Student: The target is a DUF4258 domain-containing protein from a Candidatus Lindowbacteria bacterium: MTIIITRNAAMHILKHAVSTQEIRQAERDPVRVIARSRAAFNIVYARTHAGRLLVIVIERRPAGQFLITARDMAPWEKRFYRKKRKTRREDETD

The starting nanobody, numbered sequentially rather than by an antibody scheme, is: QVQLVESGGGLVQVGGSLRLSCVVSGSLFSLLAVGWYRQAPGKRREMVADIDDVGSTKYAGSVKGRFTISRDNAKKTSYLQMNNVKPEDTGVYYCRLGIFTSYWGQGTQVTVSS

This is the structural model for those sequences.
Amino acid sequence: MTIIITRNAAMHILKHAVSTQEIRQAERDPVRVIARSRAAFNIVYARTHAGRLLVIVIERRPAGQFLITARDMAPWEKRFYRKKRKTRREDETD
Amino acid sequence: QVQLVESGGGLVQVGGSLRLSCVVSGSLFSLLAVGWYRQAPGKRREMVADIDDVGSTKYAGSVKGRFTISRDNAKKTSYLQMNNVKPEDTGVYYCRLGIFTSYWGQGTQVTVSS
């Protein structure tokens, strides 16, 4: 999965103190969780190299997957993500 | 599916106030920017106000100081508070959601009477 980051999107995520480098790190999280919506949006729950937990919103368009926004996970999102990571690791060891 | 429904339009006297609402269906409201646009007869649709997912706002120069955009994520609703309205504020007001793909409501008429 490769996220297309426009200049406007890169500037926008700075309002959440999120850098494009953090988006690239989260993009490569092997245990990232992706929730698809019916309106062509993906919500990506992922971790940076420093352990920061992000929610990343992507719009799926013909030209690819475009970054909309990114922010820190809320407490309930962190719990959701940690559960999914734990379950995935257990499945993979089998 | 995303649906937007504007309300609160009507007749208002010059110098008066009116509050528009935009109710959005679907779970994506809190993640996307919301905008208010207007269109007068024979004119192009123009941006009036915008509020992003962090609450940062922008206004057209013609409405700055008179209009206030807000959002309530729990109610999936954006509001446009219109104060000290002028004849040039007359038009159909549209709510917009999104960045690349725009989702539009059907509009609500605002008519400022002198």
């Amino acid at each position: 999965m490769t996220i297309i980051i426009t200049r406007n999107a890169a500037m926008h995520i700075l309002k959440h103190a999120v850098s494009t480098q953090e988006i690239r790190q989260a993009e490569r999280d092997p245990v990232r969780v992706i929730a698809r919506s019916r309106a062509a949006f993906n919500i990506v729950y992922a971790r940076t190299h420093a352990g920061r937990l992000l929610v990343i919103v992507i719009e799926r368009r013909p030209a690819g997957q475009f970054l909309i926004t990114a922010r820190d996970m809320a407490p309930w999102e962190k719990r959701f993500y940690r559960k999914k990571r734990k379950t995935r690791r257990e499945d993979e060891t089998d | 599916q995303v649906q937007l429904v504007e309300s609160g339009g009507g007749l208002v006297q010059v110098g008066g106030s009116l509050r528009l609402s935009c109710v959005v269906s679907g779970s994506l409201f809190s993640l996307l920017a919301v905008g208010w646009y207007r269109q007068a007869p024979g004119k192009r649709r123009e941006m009036v106000a915008d509020i992003d997912d962090v609450g940062s706002t922008k206004y057209a120069g013609s409405v700055k100081g008179r209009f206030t955009i807000s959002r309530d994520n729990a109610k999936k609703t954006s509001y446009l508070q219109m104060n000290n309205v002028k004849p040039e504020d007359t038009g159909v007001y549209y709510c917009r959601l999104g960045i690349f793909t725009s989702y539009w409501g059907q509009g609500t008429q605002v008519t400022v009477s002198s």

Where do they meet?

Tutor: All structures and binding outcomes here are predictions, not laboratory measurements. The binder's CDR1 lies on the target's strand residues Phe41, Ile43 and Val57. CDR2 meets helical His12, Lys15 and His16, plus strand residue Thr69. CDR3 reaches Phe41, Glu59, Arg61, Phe66 and Ile68.

Student: Taking the start as our working design, what does Thr101→Arg do in CDR3?

Tutor: It is computed to be strongly unfavorable. Thr101 hydrogen-bonds to the target's Glu59 through both backbone and side chain, whereas the mutant has no reliable pose. Arginine could in principle pair with glutamate, but a short hydroxyl side chain probably fits better here.

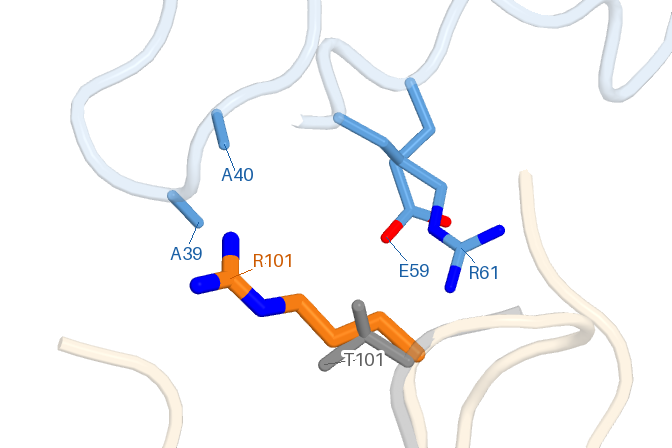
Thr101→Arg overlaid on the earlier pose near target Ala39, Ala40, Glu59 and Arg61, with the old side chain gray, the new orange and target residues blue. Only one of the repeated predictions is pictured each time, with dashes for its possible hydrogen bonds; the discussion ignores those that don't recur across predictions.

Student: What about Asp53→Ser + Ser56→Thr in CDR2?

Tutor: That pair is also computed to be very unfavorable, leaving the placement uncertain. Asp53 hydrogen-bonds to the target's His12, His16 and Thr69, while Ser56 only grazes Lys15. Losing the aspartate's network is the likelier cause, though the mutations aren't separated.

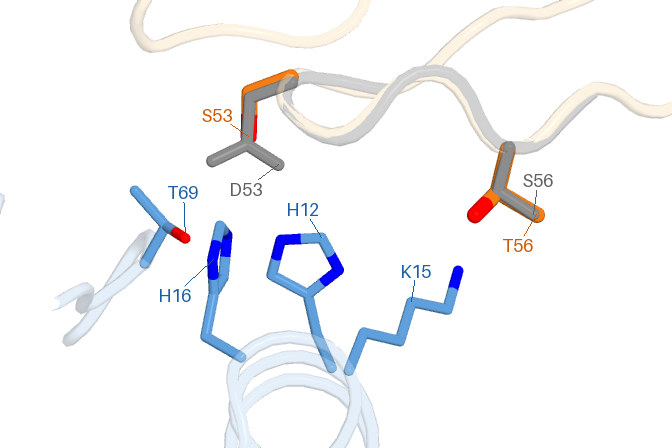
Asp53→Ser + Ser56→Thr overlaid on the earlier pose beside target His12, Lys15, His16 and Thr69.

Student: And Leu31→Pro + Thr101→Ile?

Tutor: The result is computed to be heavily unfavorable, with no dependable pose. Leu31 in CDR1 rests on the target's Ile43 and Val57. Proline shortens that reach and constrains the backbone, while isoleucine lacks the hydroxyl that bonds to Glu59. Either could be responsible.

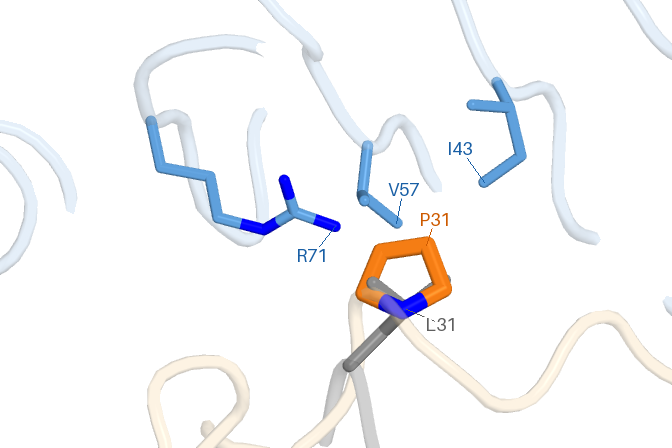
Leu31→Pro with target Ile43, Val57 and Arg71.

Student: How does Ser56→Asp + Phe100→Tyr fare?

Tutor: It is computed to be favorable and becomes the working design. Asp56 turns a glancing touch into packing and a salt bridge with the target's Lys15. Tyr100 keeps Glu59 and Arg61 but gives up Phe66 and Ile68. Elsewhere, binder Ile99 leaves Ile68 and Thr101 gains Phe41. The new charge pair is a plausible explanation, but tyrosine may contribute.

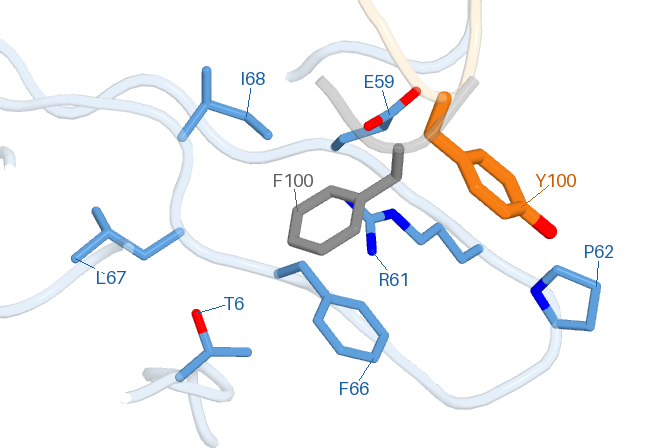
Phe100→Tyr among target Glu59, Arg61, Phe66 and Ile68.

Student: From there, what about Leu31→Val + Thr101→Arg?

Tutor: Together they are computed to be unfavorable. The shorter Val31 keeps the target's Val57 but loses Ile43. Arg101 retains the backbone bond to Glu59, loses the side-chain bond and trades Phe41 for Ala40. Binder Tyr103 gains a hydrogen bond to Ala39's backbone, apparently too little compensation.

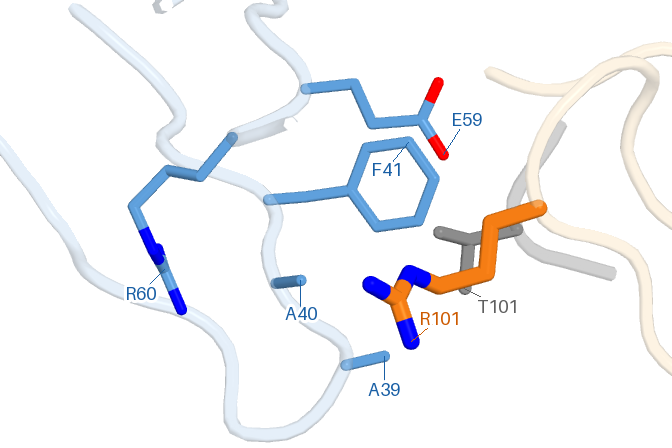
Thr101→Arg near target Ala39, Ala40, Phe41 and Glu59.

Student: What happens with Asp52→Ser + Asp53→Tyr?

Tutor: This design is computed to be sharply unfavorable, and its pose is unresolved. Asp52 normally leans on the target's His12 and forms a salt bridge with Lys15, beside Asp53's hydrogen bonds. Removing both carboxylates and adding a bulky ring probably disrupts that polar cluster.

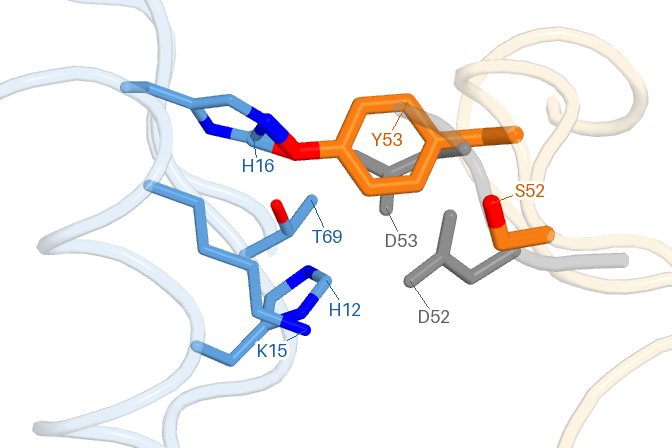
Asp52→Ser + Asp53→Tyr beside target His12, Lys15, His16 and Thr69.

Student: And Thr101→Arg alone, now that Asp56 and Tyr100 are present?

Tutor: It is computed to be unfavorable. Arg101 again shifts from the target's Phe41 to Ala40 and holds Glu59 only through the backbone, although binder Leu28 gains Ile43. Since arginine alone is a setback, we can't assign the earlier pair's loss to Val31.

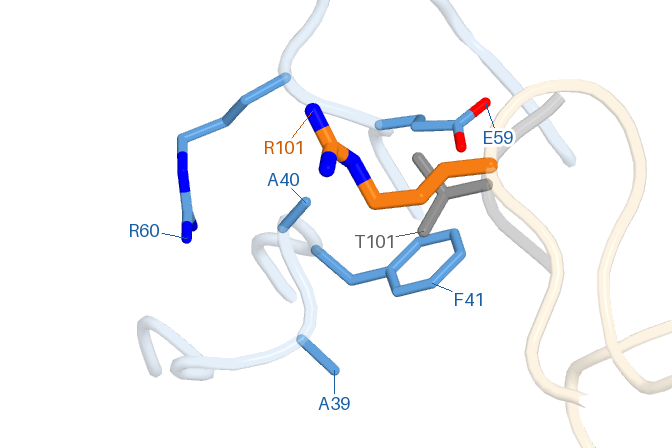
Thr101→Arg with target Ala40, Phe41, Glu59 and Arg60.

Student: What does Val54→Ser do in CDR2?

Tutor: It is computed to be roughly neutral, so valine stays. Val54 lies against the target's Lys15 and His16, and serine keeps only Lys15. That suggests the packing on His16 contributes little.

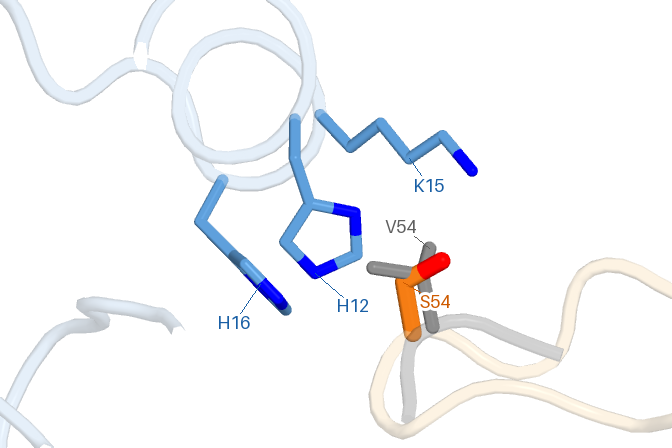
Val54→Ser beside target His12, Lys15 and His16.

Student: How about Leu28→Tyr + Asp52→Tyr?

Tutor: The combination is computed to be severely unfavorable, with no trustworthy placement. Leu28 in CDR1 sits on the target's Phe41, where tyrosine may be too large. Tyr52 cannot reproduce the salt bridge to Lys15. Their shares of the loss are unknown.

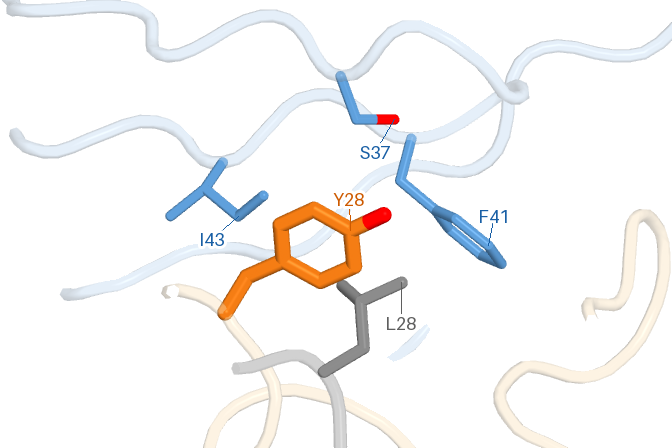
Leu28→Tyr near target Ser37, Phe41 and Ile43.

Student: And Asp56→Leu + Thr101→Val?

Tutor: These are computed to be strongly unfavorable, and no clear pose emerges. Leucine removes a charge partner for the target's Lys15. Valine is shaped like threonine but has a methyl where the hydroxyl would bond to Glu59. Both polar losses could matter.

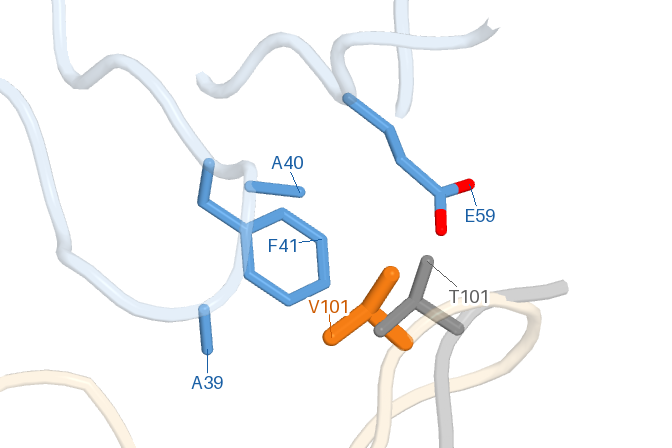
Thr101→Val near target Ala39, Ala40, Phe41 and Glu59.

Student: What of Leu31→Ser + Leu32→Met in CDR1?

Tutor: Here the change is computed to be very unfavorable, again without a convincing pose. The leucines cover the target's Ile43, Val57 and Phe41. Small, polar serine probably serves that hydrophobic surface poorly, though flexible methionine may also be a worse partner for Phe41.

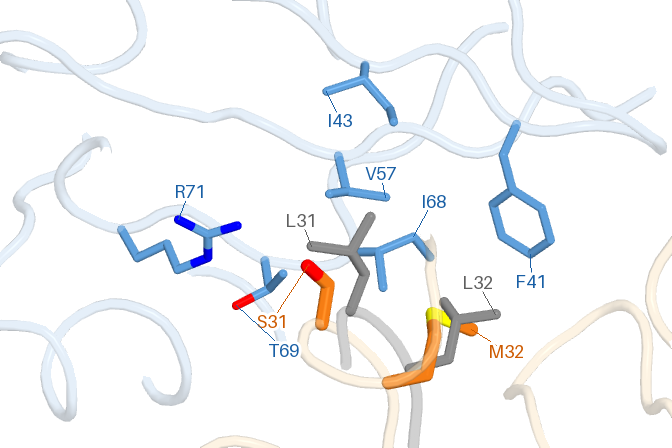
Leu31→Ser + Leu32→Met facing target Phe41, Ile43 and Val57.

Student: What comes of Ile99→Arg + Ser102→Gly in CDR3?

Tutor: The pair is computed to be favorable and joins the working design. Neither position touches the target consistently before or after, and binder Thr101 loses its packing on Phe41, so contacts don't explain the gain. Altered loop shape is one possibility.

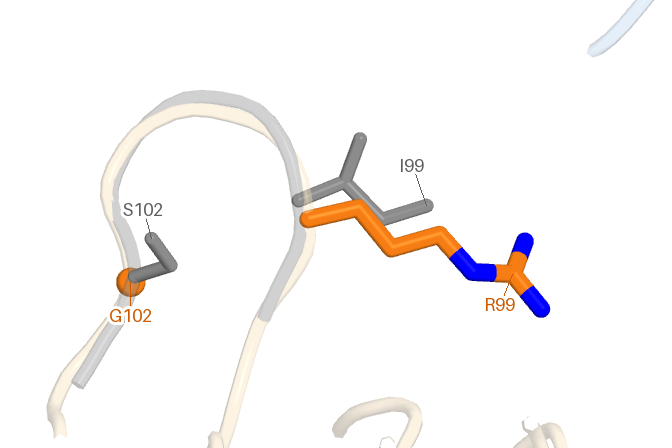
Ile99→Arg + Ser102→Gly, with no target residue close enough to draw.

Student: And Asp56→Ile + Tyr100→Trp on that design?

Tutor: That is computed to be unfavorable. Ile56 touches the target's Lys15 but cannot form the salt bridge, while Trp100 meets Glu59 and Arg61 just as tyrosine does. The missing charge is the more evident cost, though the larger ring could also matter.

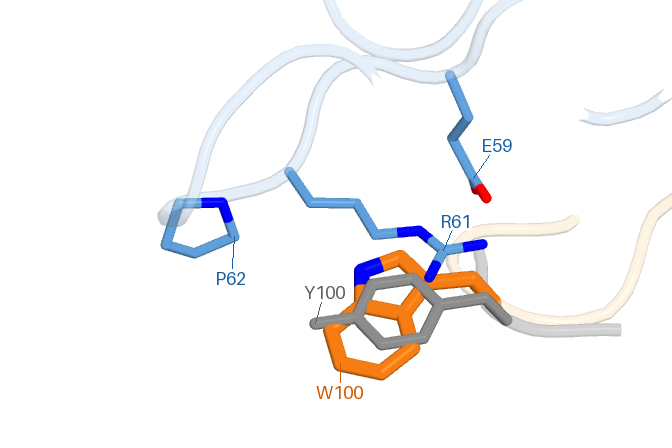
Tyr100→Trp against target Glu59, Arg61 and Pro62.

Student: What about Ser30→Gly in CDR1?

Tutor: Its effect is computed to be negligible, and serine remains. Ser30 only brushes the target's Arg71 and glycine makes no lasting contact, so there seems little to lose.

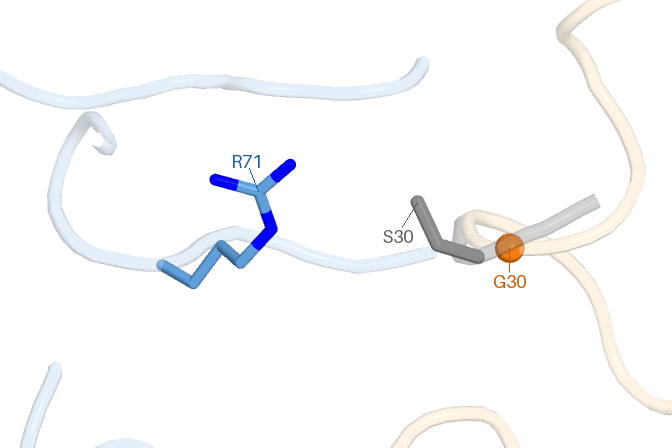
Ser30→Gly near target Arg71.

Student: How does Leu31→Phe do?

Tutor: This mutation is computed to be favorable and is carried forward. Phenylalanine keeps the target's Ile43 and Val57 and adds Val55, Thr69 and Arg71. The broad ring appears to fill a patch that leucine only partly covers, and as a lone mutation it earns the credit.

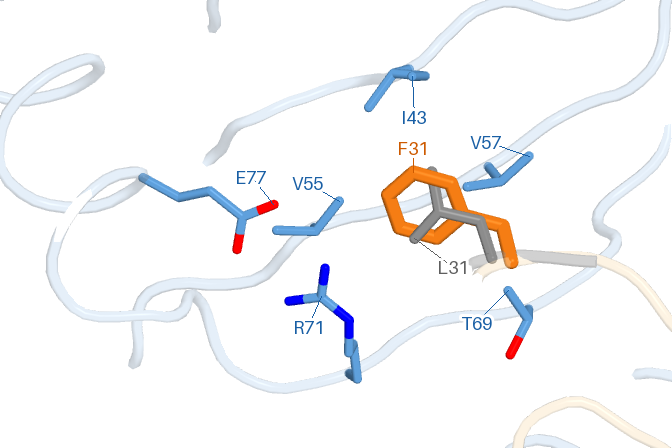
Leu31→Phe among target Ile43, Val55, Val57, Thr69 and Arg71.

Student: And Phe31→Met + Val54→Gln?

Tutor: They are computed to be heavily unfavorable, so the working design stands. Met31 reaches only the target's Ile43 and Val57. Gln54 packs against and hydrogen-bonds to His12 and His16, but binder Asp52 loses its Lys15 salt bridge and Asp53 its bond to His16. Glutamine may be competing with its neighbors while methionine underfills the patch.

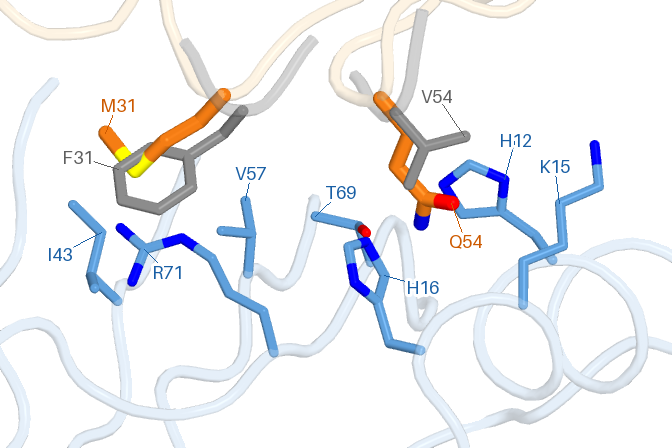
Phe31→Met + Val54→Gln with target His12, Lys15, His16, Ile43 and Val57.

Student: Which design is best overall?

Tutor: The one carrying Leu31→Phe + Ser56→Asp + Ile99→Arg + Phe100→Tyr + Ser102→Gly. It is computed to be far more favorable than the start, with moderate confidence in its interface. Its sequence is: QVQLVESGGGLVQVGGSLRLSCVVSGSLFSFLAVGWYRQAPGKRREMVADIDDVGDTKYAGSVKGRFTISRDNAKKTSYLQMNNVKPEDTGVYYCRLGRYTGYWGQGTQVTVSS

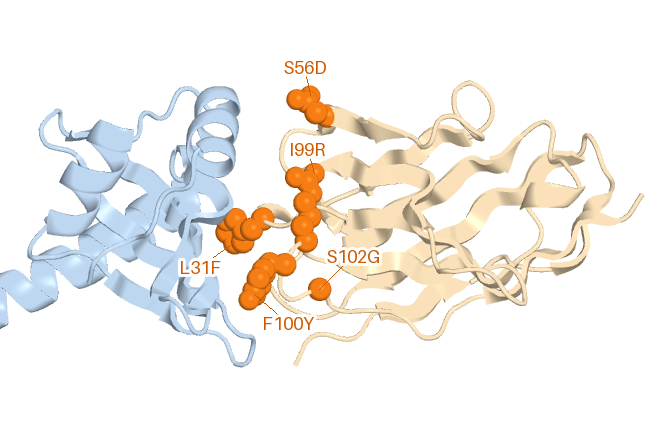
The final complex, with the target pale blue, the binder pale orange and side chains differing from the start as orange spheres.

Student: So what does this target want from a binder?

Tutor: The predictions favor a broad aromatic side chain at binder position 31, covering the target's Ile43, Val55 and Val57 and reaching Thr69 and Arg71. Around it, Leu28, Leu32 and Tyr103 pack on the target's Phe41.

In CDR2 they favor aspartates: Asp52 and Asp56 for the target's Lys15, and Asp53 for His12, His16 and Thr69. In CDR3 they favor Thr101's small hydroxyl side chain for Glu59, with Tyr100 lying against Glu59 and Arg61. Arg99 and Gly102 help as a pair for reasons that remain unclear.

Binder positions 30 and 54 tolerate smaller residues. The predictions argue against arginine at 101 and, less directly because those mutations come in pairs, against removing the aspartates, putting a hydrophobic residue at 101, shrinking position 31 or crowding the histidines with glutamine at 54.